The target is a response regulator transcription factor from Lachnospiraceae, possibly a single domain of it.

Target sequence: YEMCFLKKMGGDADGTIEIVMRSIKESGKVTETVLASFEIKNTEKSESALIFPKLEIHLKEQVVYLNGKPIPMSHNEFFTLLYLAQHPGWVFSKDQIYEAVYHRDGAGVVDNVVCCLIHGLRKKIETEPKRPQYIQTVRGAGYKFIIPEE

Starting nanobody, numbered sequentially like the target: EVQLVESGGGLVEAGGSLRLSCVASGLDLDDYYMAWFRQVPGQEREFVSHILWIFGLTYYADSVKGRFTISRDNAKNAMYLQMNELKPDDTAVYYCAASRNLNVLRLLKGEGLFWGQGTQVTVSS

Predicted complex (target, then binder):
Amino acid sequence: YEMCFLKKMGGDADGTIEIVMRSIKESGKVTETVLASFEIKNTEKSESALIFPKLEIHLKEQVVYLNGKPIPMSHNEFFTLLYLAQHPGWVFSKDQIYEAVYHRDGAGVVDNVVCCLIHGLRKKIETEPKRPQYIQTVRGAGYKFIIPEE
Amino acid sequence: EVQLVESGGGLVEAGGSLRLSCVASGLDLDDYYMAWFRQVPGQEREFVSHILWIFGLTYYADSVKGRFTISRDNAKNAMYLQMNELKPDDTAVYYCAASRNLNVLRLLKGEGLFWGQGTQVTVSS
Repeated sequence: YEMCFLKKMGGDADGTIEIVMRSIKESGKVTETVLASFEIKNTEKSESALIFPKLEIHLKEQVVYLNGKPIPMSHNEFFTLLYLAQHPGWVFSKDQIYEAVYHRDGAGVVDNVVCCLIHGLRKKIETEPKRPQYIQTVRGAGYKFIIPEE
Repeated sequence: EVQLVESGGGLVEAGGSLRLSCVASGLDLDDYYMAWFRQVPGQEREFVSHILWIFGLTYYADSVKGRFTISRDNAKNAMYLQMNELKPDDTAVYYCAASRNLNVLRLLKGEGLFWGQGTQVTVSS
């Protein structure tokens, strides 16, 4: 009437594993008793990072990792990437990007500054900067961040 | 204990302005995204605006761009939403929210997601 087994609660990479004793009564009623429980850590406790395939943006450290390696970049390149990456798929104009990074109106220099920022970012994080996987141009509208497939 | 307390809601005529406040306690806001959402009864909560506190980076829903301005006051641990050119469609309960993780905030669920009680904004035609 009694048997022990392992019971997985949750997904493959996370959840709780329980050692369960199952009692089967003569009426056919089943009762289960948890003898031990182990939590598989599934919590991403890194509260200050954006994590994407092969790319990590760490806010407090202000560091970008590509394939686990830190990538040096300028202050303004970091914040351009951060601004775009917080809203994957959203199109941001050059004016929006400039204002977000410099906290002011560009007053006629926006195109050159933003294009240089995007060019520099692509050289640093794209395998093929002319065929970018993360930072896409939307002609006539601006730029967007895409989450690439693994 | 974490508390988010909204204030500043009320009744206003179309074209008018209101300023909402959210005072946070029990949080180190440099670790957080702070946000405004709104909800009309019978509808899902709608994103209005958020701010990444440590850097002051702001984002707006298309429906409020140019009319609403989110801001912060680090000394008071307070976030504000200045709402100008108000329309009857802006009528809703406005909620202050906080999360360490933008994905948790976008999903409106998970650990470390905190909500205020909400403040009613009513815009008359």

Every structure and outcome here is computed, and none comes from a laboratory measurement.

Step 1 swaps Y to E at binder position 33 and L to Q at 52, and the variant is far less likely to bind, by the model. In CDR1, Y33 had packed against and hydrogen-bonded to target Q86, while L52 in CDR2 touched target L59. No reliable pose emerges, and the swaps cannot be judged separately.

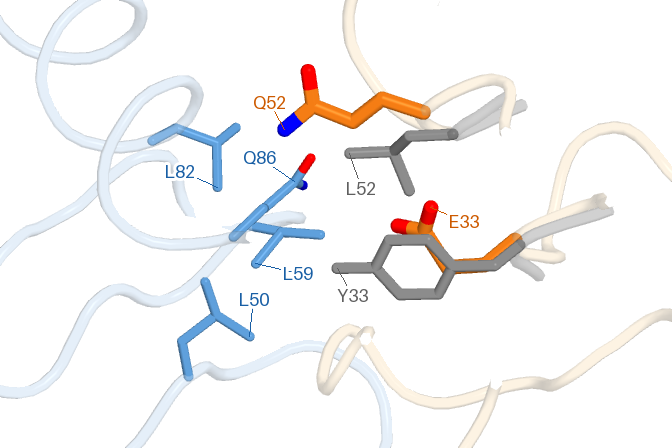
Y to E at 33 and L to Q at 52, overlaid on the parent pose near target L59 and Q86, with old side chains gray, new ones orange and target residues blue. Dashes in these pictures mark polar contacts in a single prediction; a bond that most other predictions lack is treated as absent in the text.

Step 2 changes F to I at position 55 in CDR2, and computed binding goes down. The ring lay against target L59, Q62, F79 and L82. The variant's placement is uncertain, but a smaller, branched side chain probably covers this mostly hydrophobic patch less well.

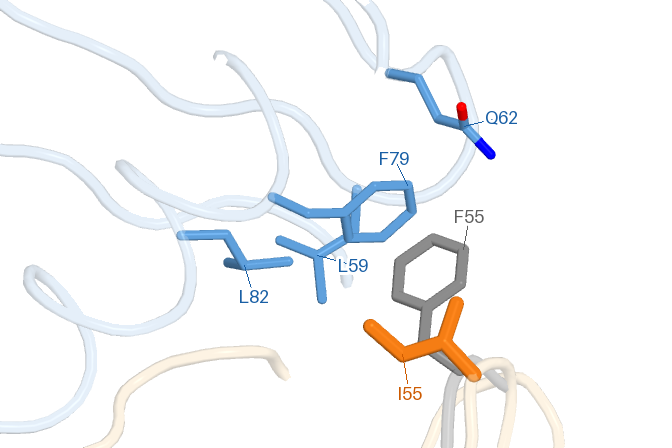
F to I at 55, overlaid on the parent pose by target L59, Q62, F79 and L82.

Step 3 pairs Y to N at position 33 with G to Q at 110, and scores below the parent sequence. The ring that met target Q86 is gone, while G110 in CDR3 had no lasting contact to lose. With no dependable pose, either swap could be responsible.

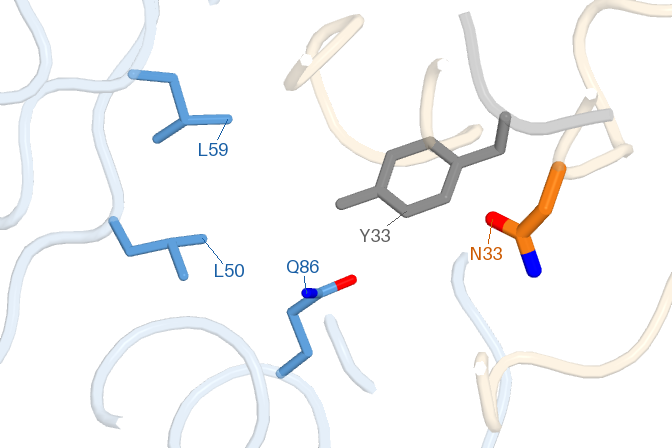
Y to N at 33, near target L50, L59 and Q86.

Step 4 tries Y to T at position 33, which is predicted to bind more tightly. Threonine makes no consistent contact here, yet the pose shifts and binder L102 reaches target E47. Tyrosine's hold on target Q86 is evidently dispensable, and removing its bulk may let the binder settle differently. T33 joins the parent sequence.

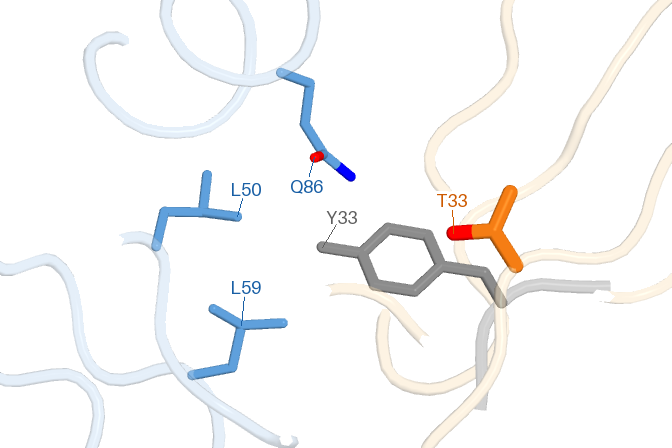
Y to T at 33, near target L50, L59 and Q86.

Step 5 makes two CDR2 swaps, L to N at position 52 and L to I at 57, and the calculation strongly disfavors them. In the parent, L52 touches target L59 and both leucines touch target L82. Added polarity or altered branching could spoil this hydrophobic cluster, though the variant cannot be placed reliably.

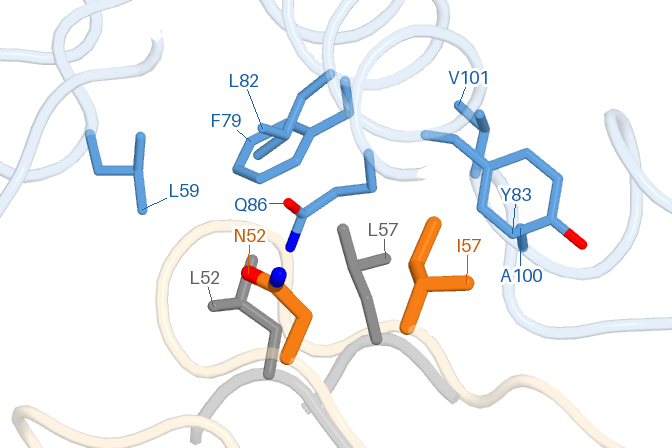
L to N at 52 and L to I at 57, overlaid on the parent pose near target L59 and L82.

With Y to H at position 59 in CDR2, step 6 leaves computed binding about level. Like tyrosine, histidine hydrogen-bonds to the backbone of target Y83 and packs against Y83, Q86, H87 and F92. Binder L52 also gains contact with target Q86. Another ring bearing a donor seems to do the same job, and the parent keeps Y59.

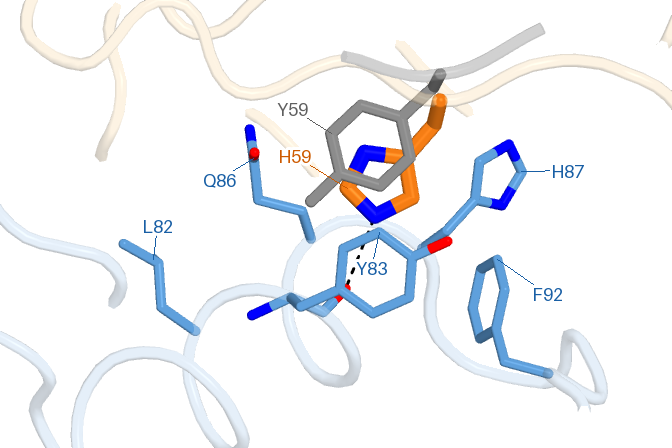
Y to H at 59, among target Y83, Q86, H87 and F92.

Step 7, H to Y at position 50 in CDR2, scores far below the parent. Binder H50 both packs against and hydrogen-bonds to target H87. Tyrosine yields no trustworthy pose, perhaps because it is too long to make that bond without crowding.

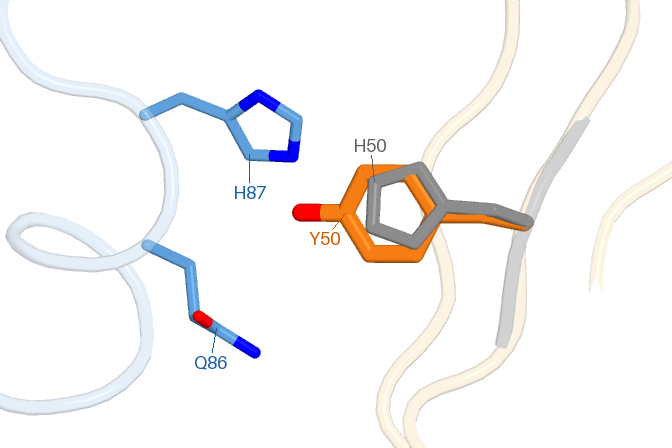
H to Y at 50, overlaid on the parent pose by target Q86 and H87.

Step 8 swaps R to Y at position 100 in CDR3, with little change in predicted binding. The salt bridge to target E47 gives way to packing against target I40 and a hydrogen bond to the K45 backbone. The pose moves, and binder L102 meets target S48. Gains and losses seem to cancel, so R100 stays.

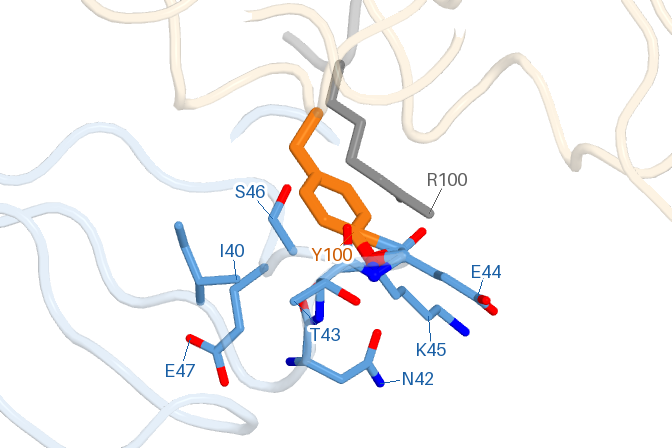
R to Y at 100, near target I40, K45 and E47.

In step 9, H to V at position 50 sends computed binding sharply down, and the model finds no convincing pose. Valine's side chain cannot hydrogen-bond to target H87. Taken with the tyrosine result, this suggests the position needs both polarity and suitable reach.

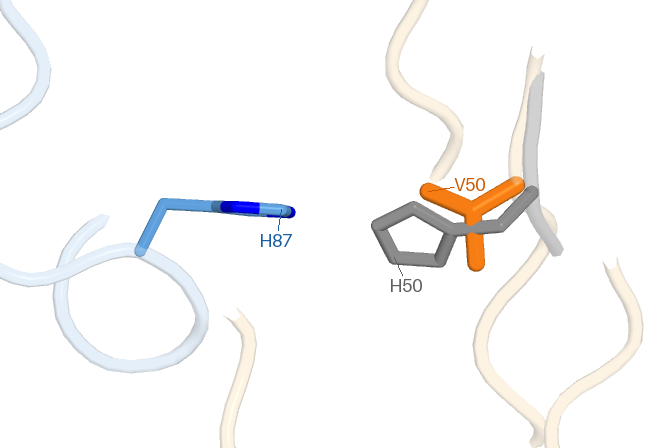
H to V at 50, overlaid on the parent pose beside target H87.

Step 10 changes L to R at position 52 and is predicted to bind much more weakly. The pose is unresolved, but a long, charged side chain plausibly fits poorly against target L59 and L82. This lone swap supports the idea that losing L52 also hurt in steps 1 and 5.

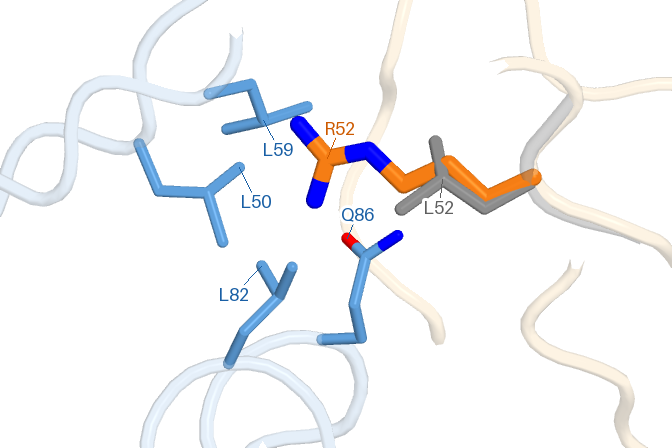
L to R at 52, overlaid on the parent pose near target L59 and L82.

Step 11 combines L to P at position 52 with F to Y at 55, a pair much less likely to bind, by the model. Both original residues touch target L59 and L82, and no dependable pose survives. Proline shortens the side chain and constrains the backbone, which could suffice, so tyrosine's own effect is unknown.

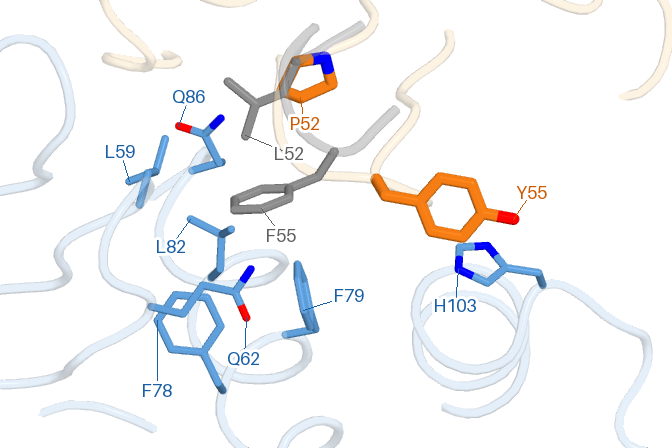
L to P at 52 and F to Y at 55, overlaid on the parent pose near target L59, F79 and L82.

Step 12 repeats F to I at position 55, now alongside T33, and scores far below the parent. Here the ring reaches target F78 as well as L59, Q62, F79 and L82. Isoleucine again gives an uncertain pose, suggesting that hydrophobicity is insufficient without an aromatic ring's breadth.

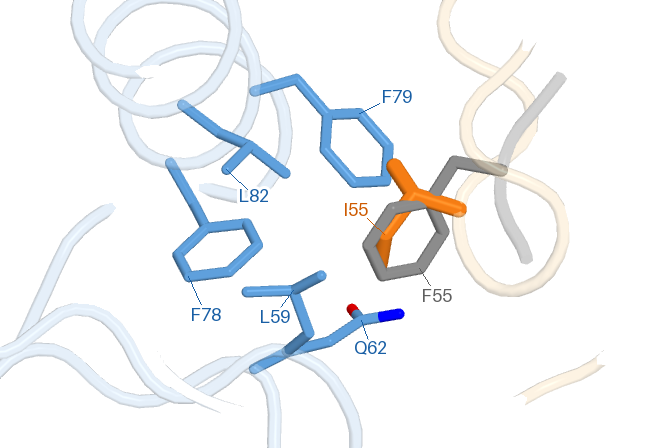
F to I at 55, among target L59, Q62, F78, F79 and L82.

Step 13 swaps T to F at position 58 in CDR2, and the calculation has no clear preference. Either residue only grazes target Y83, so the ring seems to have little to pack against. A shifted pose brings binder L102 to target S48 and L59 without evident benefit, and T58 remains.

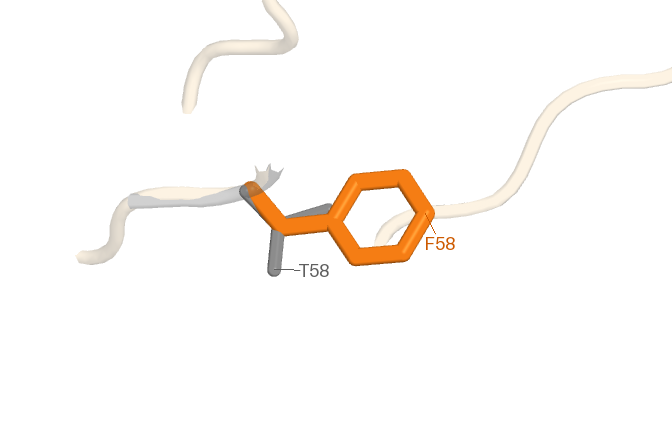
T to F at 58, with the old binder overlaid on the new pose and no target residue near enough to draw.

For step 14, Y to W at position 59, computed binding goes up. Tryptophan keeps the hydrogen bond to the target Y83 backbone and the packing against Y83, Q86, H87 and F92. Binder L102 gains target S48 and L59, but it did so in step 13 too, so the broader ring is the likelier explanation. W59 is carried forward.

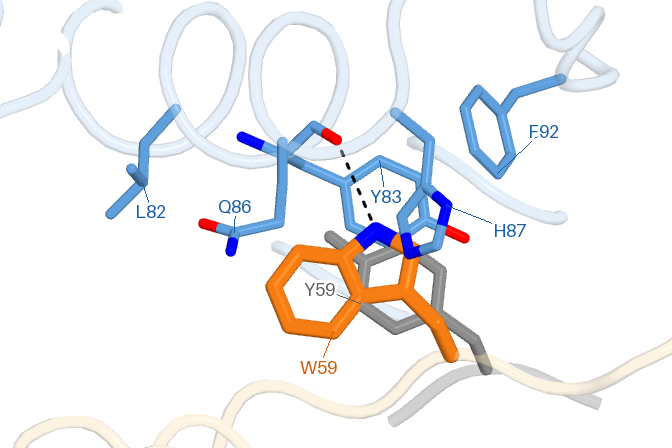
Y to W at 59, among target Y83, Q86, H87 and F92.

Step 15 brings together H to N at position 50 and F to Y at 55, and is predicted to bind much more tightly. N50 keeps the hydrogen bond to target H87 without packing against it. Y55 preserves the ring's contacts, and its hydroxyl allows new hydrogen bonds to target Q62 and the L59 backbone.

The pose shifts too: binder N101 meets target L59 and binder L105 meets target P88, while binder L102 leaves target S48 and L59, and binder V104 leaves target H87. Neither swap is tested alone, so the gain belongs to the pair, and both enter the parent sequence.

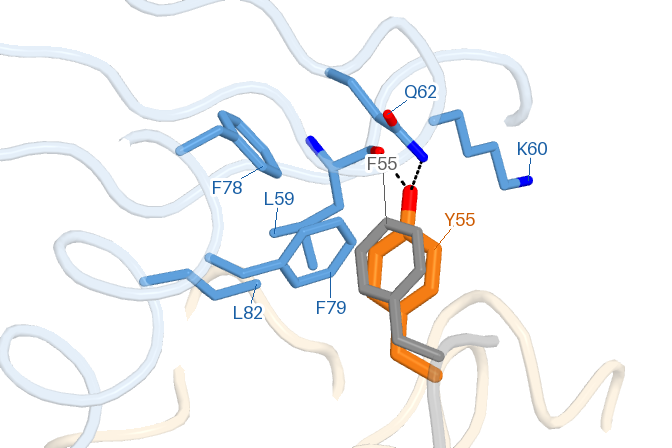
F to Y at 55, near target L59, Q62, F79 and L82.

Step 16, N to Q at position 50, is disfavored by the calculation. Glutamine retains the hydrogen bond to target H87 and even adds packing, so the contacts do not explain the decline. Its extra length and flexibility may carry a cost, and N50 stays.

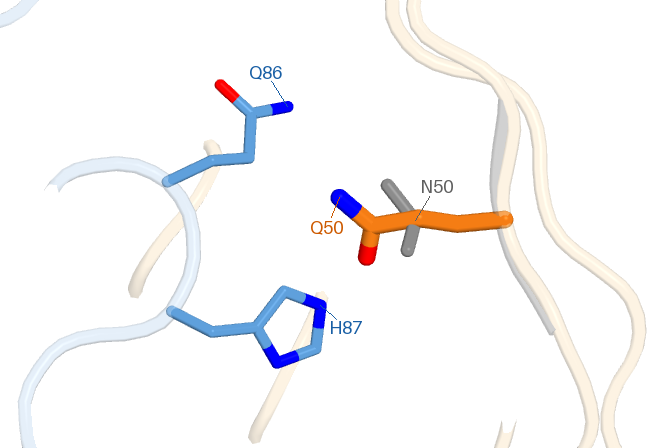
N to Q at 50 by target Q86 and H87, with the old binder overlaid on the new pose.

Step 17 changes D to S at position 31 in CDR1, and the variant scores below the parent. A salt bridge with target K60 becomes hydrogen bonds to target S48 and K60. As the pose shifts, binder N101 loses target L59 and binder L108 loses target H87. The charge pair may help hold the binder in position, and D31 is kept.

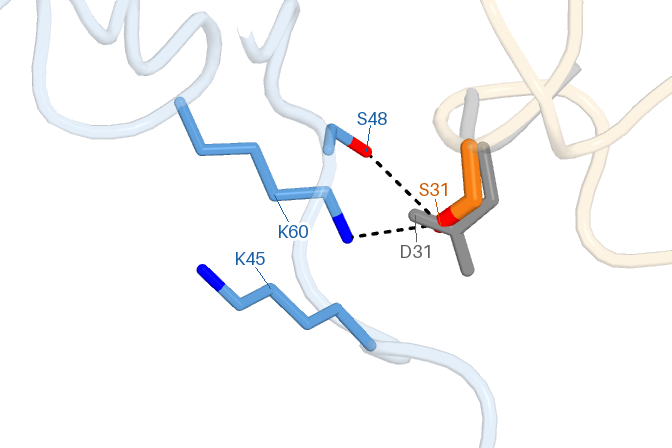
D to S at 31, near target K45, S48 and K60.

The best design overall comes from step 15 and carries T33, N50, Y55 and W59. It is predicted to bind far more tightly than the starting nanobody, with a confidently modelled interface.

Final sequence: EVQLVESGGGLVEAGGSLRLSCVASGLDLDDYTMAWFRQVPGQEREFVSNILWIYGLTWYADSVKGRFTISRDNAKNAMYLQMNELKPDDTAVYYCAASRNLNVLRLLKGEGLFWGQGTQVTVSS

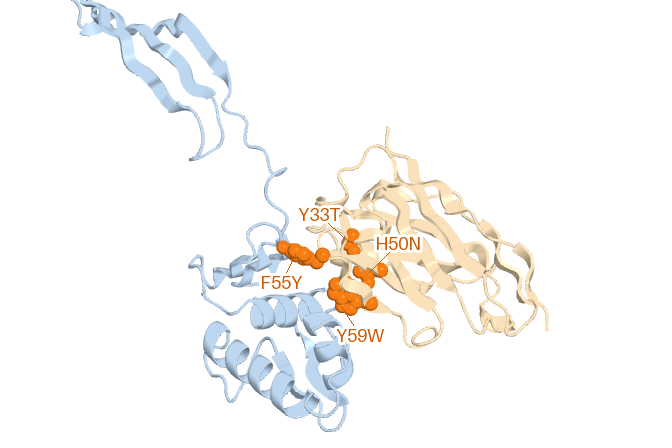
The final complex, with the target pale blue, the binder pale orange and side chains changed from the start as orange spheres.

Against this target, the predictions favor an interface built around CDR2. The target's hydrophobic patch at L59, F79 and L82 suits leucine at binder position 52 and an aromatic ring at 55, with L57 alongside. At binder position 59, a ring with a hydrogen-bond donor fits target Y83, Q86, H87 and F92, and tryptophan does best of those tried. Position 50 suits a compact polar partner for target H87, with N50 and Y55 favored together.

Around this core, the model prefers an acidic residue at 31 for target K60, and threonine at 33, which hydrogen-bonds to target Q86 in the final pose. Framework F47 and CDR3 residues N101, V104, L105 and L108 add contacts that no swap tests. The calculations argue against removing the ring at 55, putting polar residues or proline at 52, using tyrosine, valine or glutamine at 50, and giving up the charge at 31.